# A nanobody against a Xanthomonas DUF6572 domain-containing protein

The nanobody covered a patch of beta sheet on the Xanthomonas DUF6572 domain-containing protein, where an exposed strand edge lay beside largely nonpolar side chains. All structures and outcomes here were computed with a prediction model, not measured, and real binding may differ.

Target sequence: MVEEFDVIDAAGLSPDGRVGLMMFEHRDWSNPAQQLQDLHKKCQAYLSYAMDGEMARDNPQYAGRSVWIRLVAQVLPPSHVIPYLAQLKAALAKHQLEFQLAHYDPANESTGVNSLLVI

Starting nanobody: EVQLVESGGGLVQPGGSLRLSCAASGRTFSSYSSGWYRQAPGKGRELVAGINGSGTATGYADSVKGRFTISRDNAKNTLYLQMNSLRPEDTAVYYCAFFSFGDVVVYRGPYAYWGQGTLVTVSS

Predicted structure:
């Protein structure tokens, strides 16, 4: 979860050869300042994992691959949160990491795959 | 909800072969990346093989590369694991699992759905 700063929630290999690092936000954005602060810390930890050799040690066959980061929100972020996500996307792009937003609600099977949101 | 039912487990001699099947009920089978996991007695679950939703990409644990083949038939809503050259250390309960996305071959993380497992015993 996003509030668990020292955990990689999920990881996968995309068909384009990149490594995808994924994080899950289950909270409903009722405290957006705290959720965004937690997200910032989580992204710093993910950036460090990707760049400091830990990812390569955990998965030597994936060493040197480009990385993307995905925020998987269970609750769709409200419109006033989107500008902060766009700032985060721009900051991560300076490190050549693509930031992605997805909506996935386990109770709604129409959410998930091919549901990346434009930020 | 998606329900997953594994079959094809059993007792086999070393060097033998088995084909596991995972039947999925649900409309969106191709929307989920899937994998086979195994759990030996006294150990945690480990990834054996993964496949993306379209079946265009796969990945394997080093211990099974060249012996096991994952595949899927999206028309039949079925995931397969062909296991060849079986060894005693392959003895485990095998689980199929579905991830919340279909674009990646998942090698780490929580899965949305799990089957009940099918036992594979490799012994003389």
């Amino acid at each position: 979860m996003v509030e668990e700063f020292d955990v990689i929630d999920a990881a996968g290999l995309s068909p384009d050869g990149r490594v995808g690092l994924m994080m899950f936000e289950h909270r409903d954005w009722s405290n957006p300042a705290q959720q965004l602060q937690d997200l910032h810390k989580k992204c710093q930890a993910y950036l460090s994992y990707a760049m400091d050799g830990e990812m390569a040690r955990d998965n030597p066959q994936y060493a040197g691959r480009s990385v993307w980061i995905r925020l998987v929100a269970q609750v769709l972020p409200p419109s006033h949160v989107i500008p902060y996500l766009a700032q985060l996307k721009a900051a991560l792009a300076k490190h050549q990491l693509e930031f992605q937003l997805a909506h996935y609600d386990p109770a709604n099977e129409s959410t998930g795959v091919n549901s990346l949101l434009v930020i | 909800e998606v329900q997953l039912v594994e079959s094809g487990g059993g007792l086999v001699q070393p060097g033998g072969s088995l084909r596991l099947s995972c039947a999925a009920s649900g409309r969106t089978f191709s929307s989920y990346s899937s994998g086979w996991y195994r759990q030996a007695p006294g150990k945690g679950r480990e990834l054996v093989a993964g496949i993306n939703g379209s079946g265009t990409a796969t990945g394997y644990a080093d211990s099974v590369k060249g012996r096991f083949t994952i595949s899927r038939d999206n028309a039949k809503n079925t995931l397969y694991l062909q296991m060849n050259s079986l060894r005693p250390e392959d003895t485990a309960v095998y689980y199929c699992a579905f991830f919340s996305f279909g674009d990646v071959v998942v090698y780490r993380g929580p899965y949305a759905y799990w089957g009940q497992g099918t036992l594979v015993t490799v012994s003389s």

Numbering is sequential along each chain, with no antibody scheme. The binder's CDR3 loop supplied most of the starting interface: V105, Y107 and R108 formed backbone hydrogen bonds with the target strand at A11 and L13. Binder F99 covered target A10, M22 and F24, while binder D103 made a salt bridge with target R70.

## 1. S100V, D103T and R108K

With S100V, D103T and R108K in CDR3, the mutant ranked far lower than the starting sequence, which remained the parent. Binder S100 had touched target Y104, while D103 and R108 had formed salt bridges with target R70 and D58, respectively. Threonine cannot supply aspartate's charge, but the mutant could not be placed reliably, and no single replacement could be blamed.

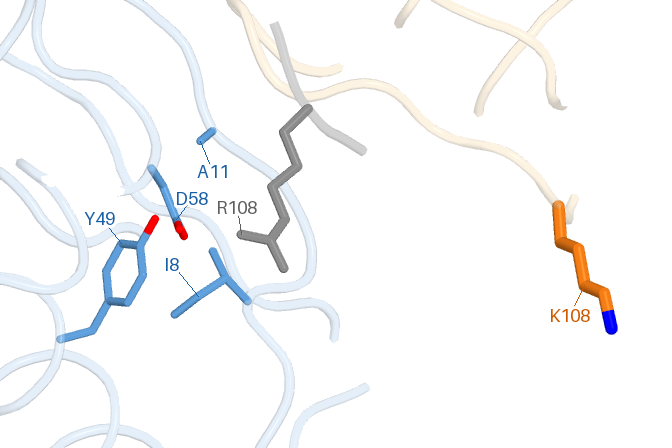
R108K laid onto the parent's pose, with the old side chain gray, the new one orange, and target I8, A11, Y49 and D58 blue. The close-ups each come from a single predicted structure, whose polar contacts are dashed; the text goes by what most predictions agree on, which may be fewer bonds.

## 2. S100Y

S100Y alone gave a predicted gain and became the parent sequence. The tyrosine kept serine's contact with target Y104 and also reached F24, suggesting a benefit from covering this aromatic patch. Elsewhere, binder S31 gained a backbone hydrogen bond to target N114, and binder F101 lost contact with target V113.

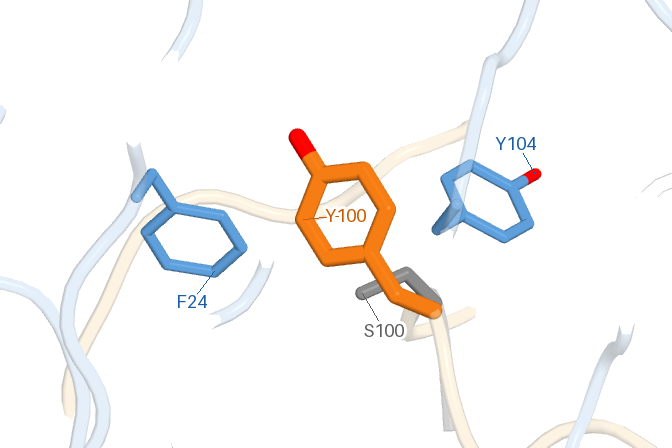
S100Y with target F24 and Y104.

## 3. Y100K

At the same position, Y100K was predicted to weaken binding greatly, so tyrosine stayed. Its ring had rested against target F24 and Y104, whereas the lysine mutant had no dependable binding geometry. Burying a charge against those rings was probably costly.

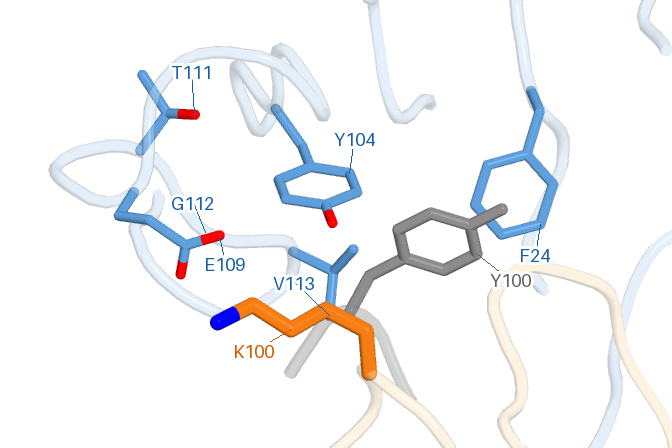
Y100K with target residues including F24, Y104, E109 and V113.

## 4. Y32F, F99Y and Y113N

Combining Y32F in CDR1 with F99Y and Y113N in CDR3 was far inferior by the score, and the parent was kept. The binder shifted pose, and none of the new residues held a stable contact. Binder F99's packing against target A10, M22 and F24 disappeared, as did binder Y113's hydrogen bond to target Y104. An added hydroxyl at 99 may have suited that nonpolar surface poorly, though its effect was not isolated.

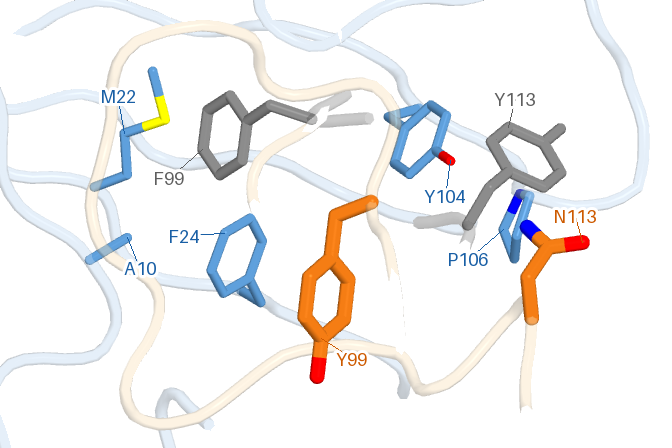
F99Y and Y113N with target A10, M22, F24, Y104 and P106.

## 5. N52S, V104I and Y113M

N52S in CDR2, with V104I and Y113M in CDR3, brought a large predicted loss and was discarded. Serine gave up a marginal contact with target P15. Isoleucine kept valine's contacts with target G12, L13 and W68 and added M22, while methionine lost the hydrogen bond to target Y104. Binder F101 also exchanged target R70 for M22. The missing bond or extra bulk at binder position 104 could have contributed.

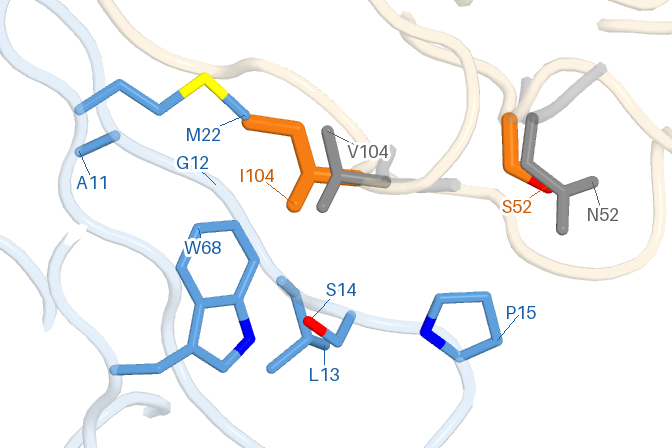
V104I and N52S with target A11 through P15, M22 and W68.

## 6. S31R, G102K and D103N

S31R in CDR1, with G102K and D103N in CDR3, was expected to hurt severely, leaving the parent in place. Binder S31 and G102 had hydrogen-bonded through their backbones to target N114, and binder D103 had paired with target R70. No reliable complex emerged. Removing an acid while adding positive charges near that arginine plausibly spoiled the charge match.

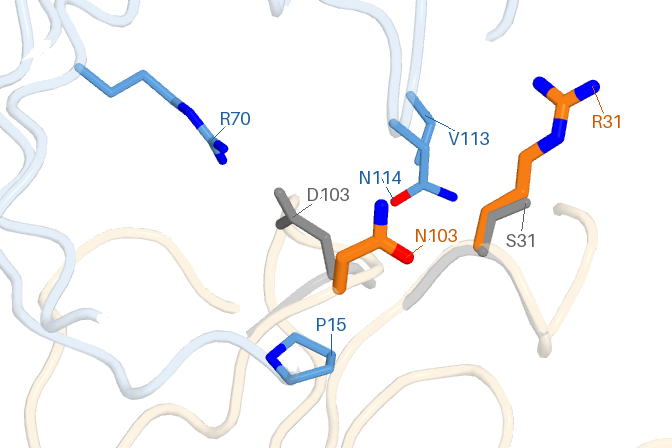
D103N and S31R laid onto the parent's pose, with target P15, R70, V113 and N114.

## 7. A57L, F101V and Y107F

The mutant carrying A57L in CDR2 and F101V and Y107F in CDR3 ranked higher and became the parent sequence. Leucine reached target L13 and P15, where alanine had made no lasting contact. Valine sat against target M22, replacing phenylalanine's contacts with R70, V72, A102 and N114. Binder F107 preserved tyrosine's interactions and added target V19.

Binder R27 also engaged target Y104, P106 and E109, while binder E1 lost its bond to E109 and binder F99 left target A10 and M22. Better nonpolar coverage near the strand edge may explain the result, but the credit belongs to the combination.

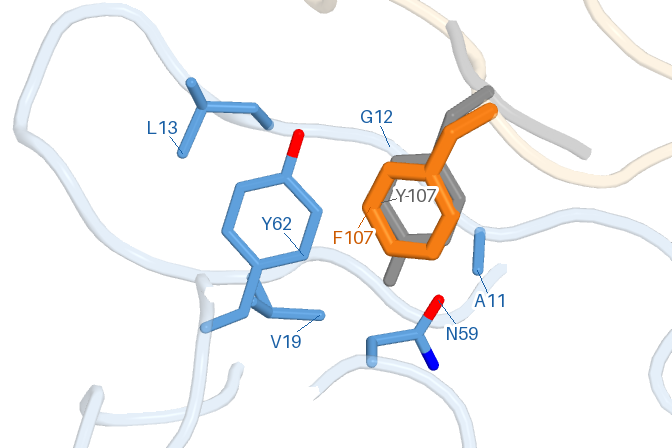
Y107F with target A11, G12, L13, V19, N59 and Y62.

## 8. Y100V, G102S and F107V

Together, the CDR3 replacements Y100V, G102S and F107V were predicted to weaken binding sharply and were dropped. Binder V107 kept the backbone bond to target A11, but of the ring's packing partners only Y62 remained. Binder V100 lost target P106, while S102 still hydrogen-bonded to target N114. Valine was probably too small to fill the space left at 107, although it was not tested alone.

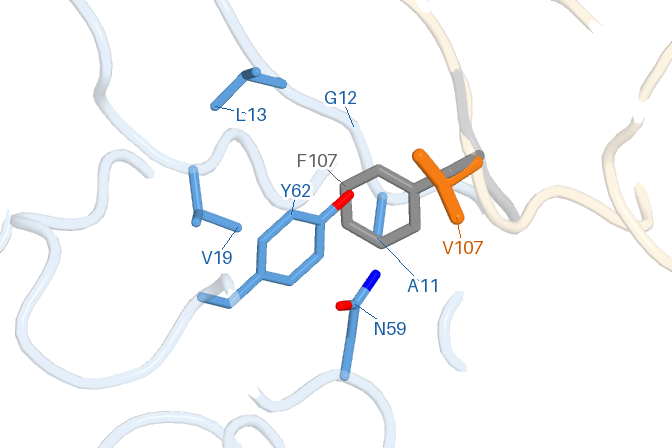
F107V with target A11, G12, L13, V19, N59 and Y62.

## 9. G26R, S31I and Y111D

G26R and S31I in CDR1, with Y111D in CDR3, ranked lower, so the parent stood. Arginine formed a salt bridge with target E109, but neighbouring binder R27 lost its contacts, and isoleucine only grazed the target. Binder Y111 had lain against target M1, D9 and F24 and hydrogen-bonded to E4 and the M1 backbone; aspartate retained none of this. Those losses apparently outweighed the new charge pair.

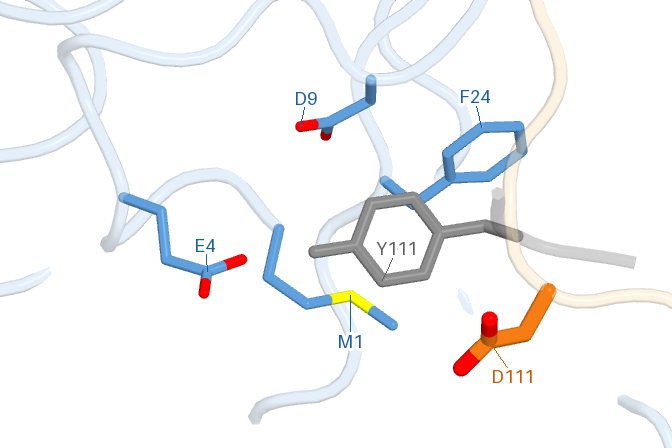
Y111D with target M1, E4, D9 and F24.

## 10. G102S

On its own, G102S in CDR3 ranked about level with the parent and was not adopted. Serine hydrogen-bonded to target N114, as glycine's backbone had, and added contact with target V113, while binder D103 lost its bond to N114. This tolerance suggests that mutant 8 suffered mainly from one or both of its valines.

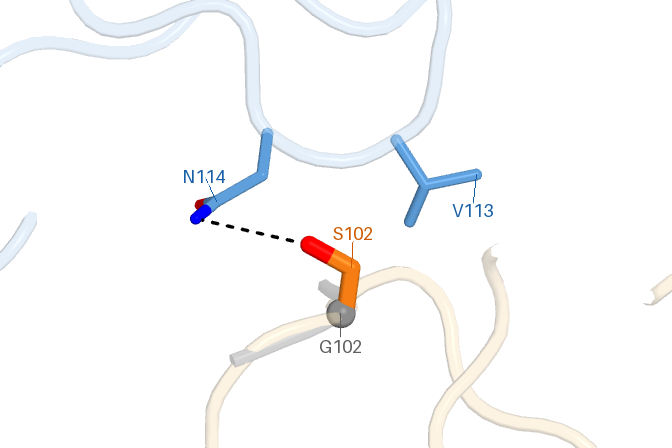
G102S with target V113 and N114.

## 11. V104P

V104P in CDR3 produced a large predicted loss and was rejected. Valine had nestled among target G12, L13, S14, M22 and W68, whereas the mutant's placement was uncertain. Proline restricts the backbone and may have distorted the adjoining segment that paired with the target strand.

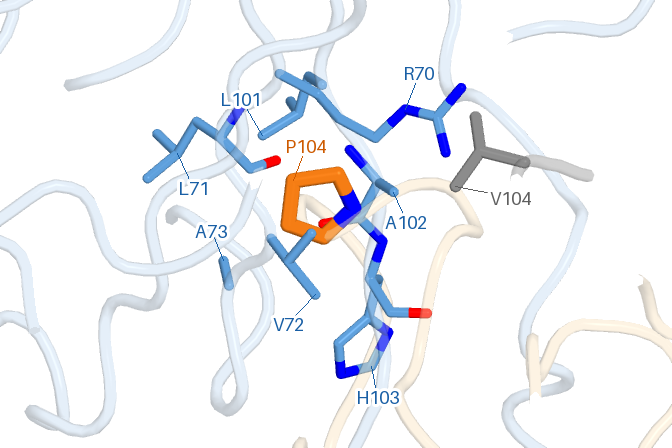
V104P laid onto the parent's pose, with target R70 through A73 and L101 through H103.

## 12. V104L

V104L, at the same site, was inferior by the score, and valine was retained. Leucine reached target G20 but lost L13, and binder R27 and Y32 lost their hydrogen bonds to target Y104. Despite new contacts elsewhere, the longer side chain may have seated the binder less well.

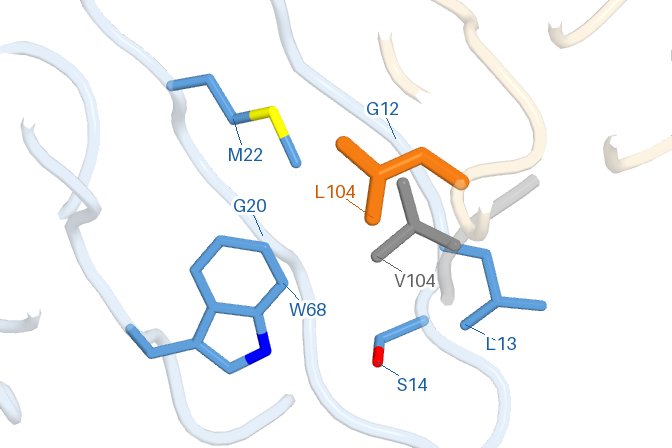
V104L with target G12, L13, S14, G20, M22 and W68.

## 13. V106P

The CDR3 replacement V106P was expected to hurt and was not carried forward. Both side chains only brushed target A11 and G12. Farther along the loop, R108 gained packing against target A11, but Y111 lost its hydrogen bonds to target M1 and E4 and its contact with D9. Proline therefore probably acted through loop shape.

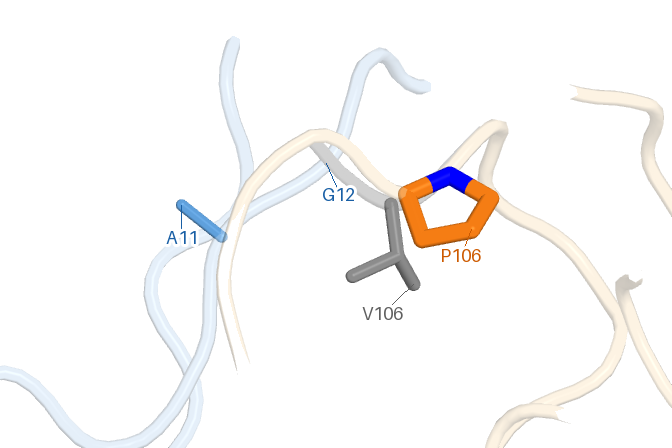
V106P with target A11 and G12.

## 14. Y100P, R108W and P110N

Y100P, R108W and P110N, all in CDR3, were jointly predicted to strengthen binding and entered the parent sequence. Binder P100 still covered target F24 and Y104 and formed a backbone hydrogen bond to N114, as binder G102 lost its own. Tryptophan gave up arginine's salt bridge to target D58 and hydrogen bond to Y49, but lay against I8, A11, Y49 and N59 and kept the backbone bond to A11.

Binder N110 paired its backbone with target D9, which proline had scarcely reached. Broader packing and longer strand pairing are both plausible explanations, though neither was isolated.

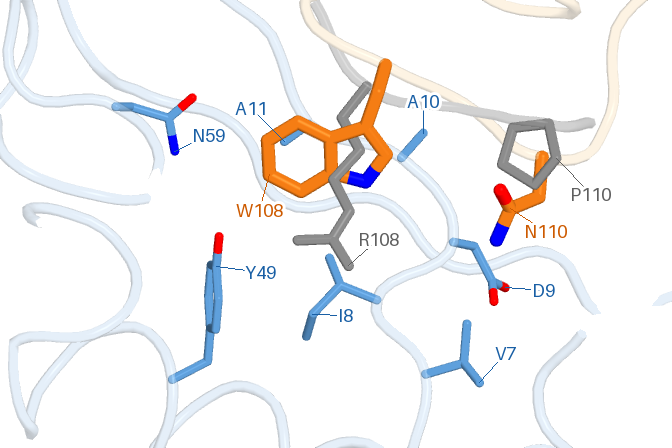
R108W and P110N with target V7 through A11, Y49 and N59.

## 15. Y32I

With Y32I in CDR1, the mutant ranked far lower, and tyrosine was kept. Isoleucine still touched target Y104 and V113 but could not reproduce the hydrogen bond to Y104. New contacts from binder R27 to that residue did not compensate, suggesting that tyrosine's hydroxyl, its ring or both mattered.

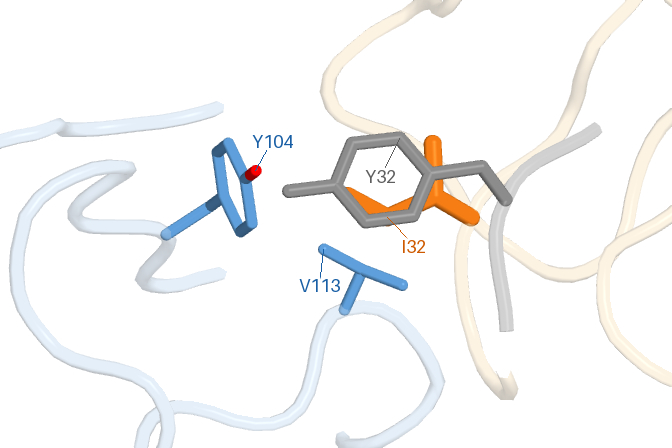
Y32I with target Y104 and V113.

## What the target wants from a binder

The best design was mutant 14, which ranked far higher than the start and had a confidently predicted interface. It carried A57L, S100P, F101V, Y107F, R108W and P110N relative to the starting nanobody.

Final sequence: EVQLVESGGGLVQPGGSLRLSCAASGRTFSSYSSGWYRQAPGKGRELVAGINGSGTLTGYADSVKGRFTISRDNAKNTLYLQMNSLRPEDTAVYYCAFFPVGDVVVFWGNYAYWGQGTLVTVSS

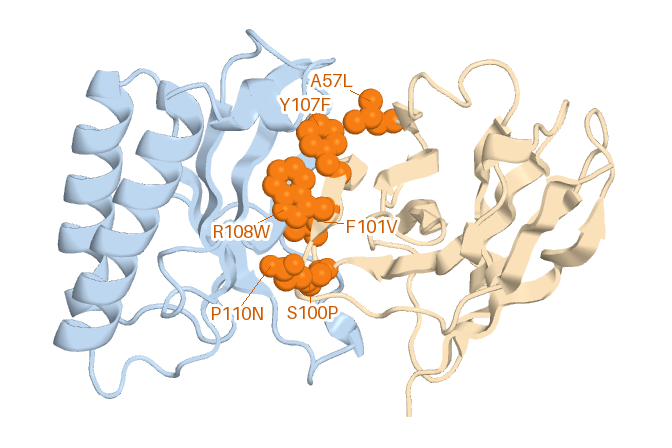
The final complex, with the target pale blue, the binder pale orange and side chains that differ from the start as orange spheres.

The predictions favor a CDR3 whose backbone, at 105, 107, 108 and 110, pairs with the target strand from D9 to L13. Along it they favor compact valine at binder position 104 and aromatic rings at 107 and 108. Elsewhere on the binder, they favor tyrosine or proline at 100 over target F24 and Y104, valine at 101 against target M22, and leucine at 57 beside target L13 and P15. Polar anchors come from binder Y32 and Y111, and from D103 opposite target R70.

Single replacements argue against lysine at binder position 100, leucine at 104, proline at 104 or 106, and isoleucine at 32. Shrinking F107, neutralizing D103 or replacing Y111 with an acid also looks unfavorable, though those cautions, like the preferences for L57, P100, V101, F107, W108 and N110, rest on combined replacements.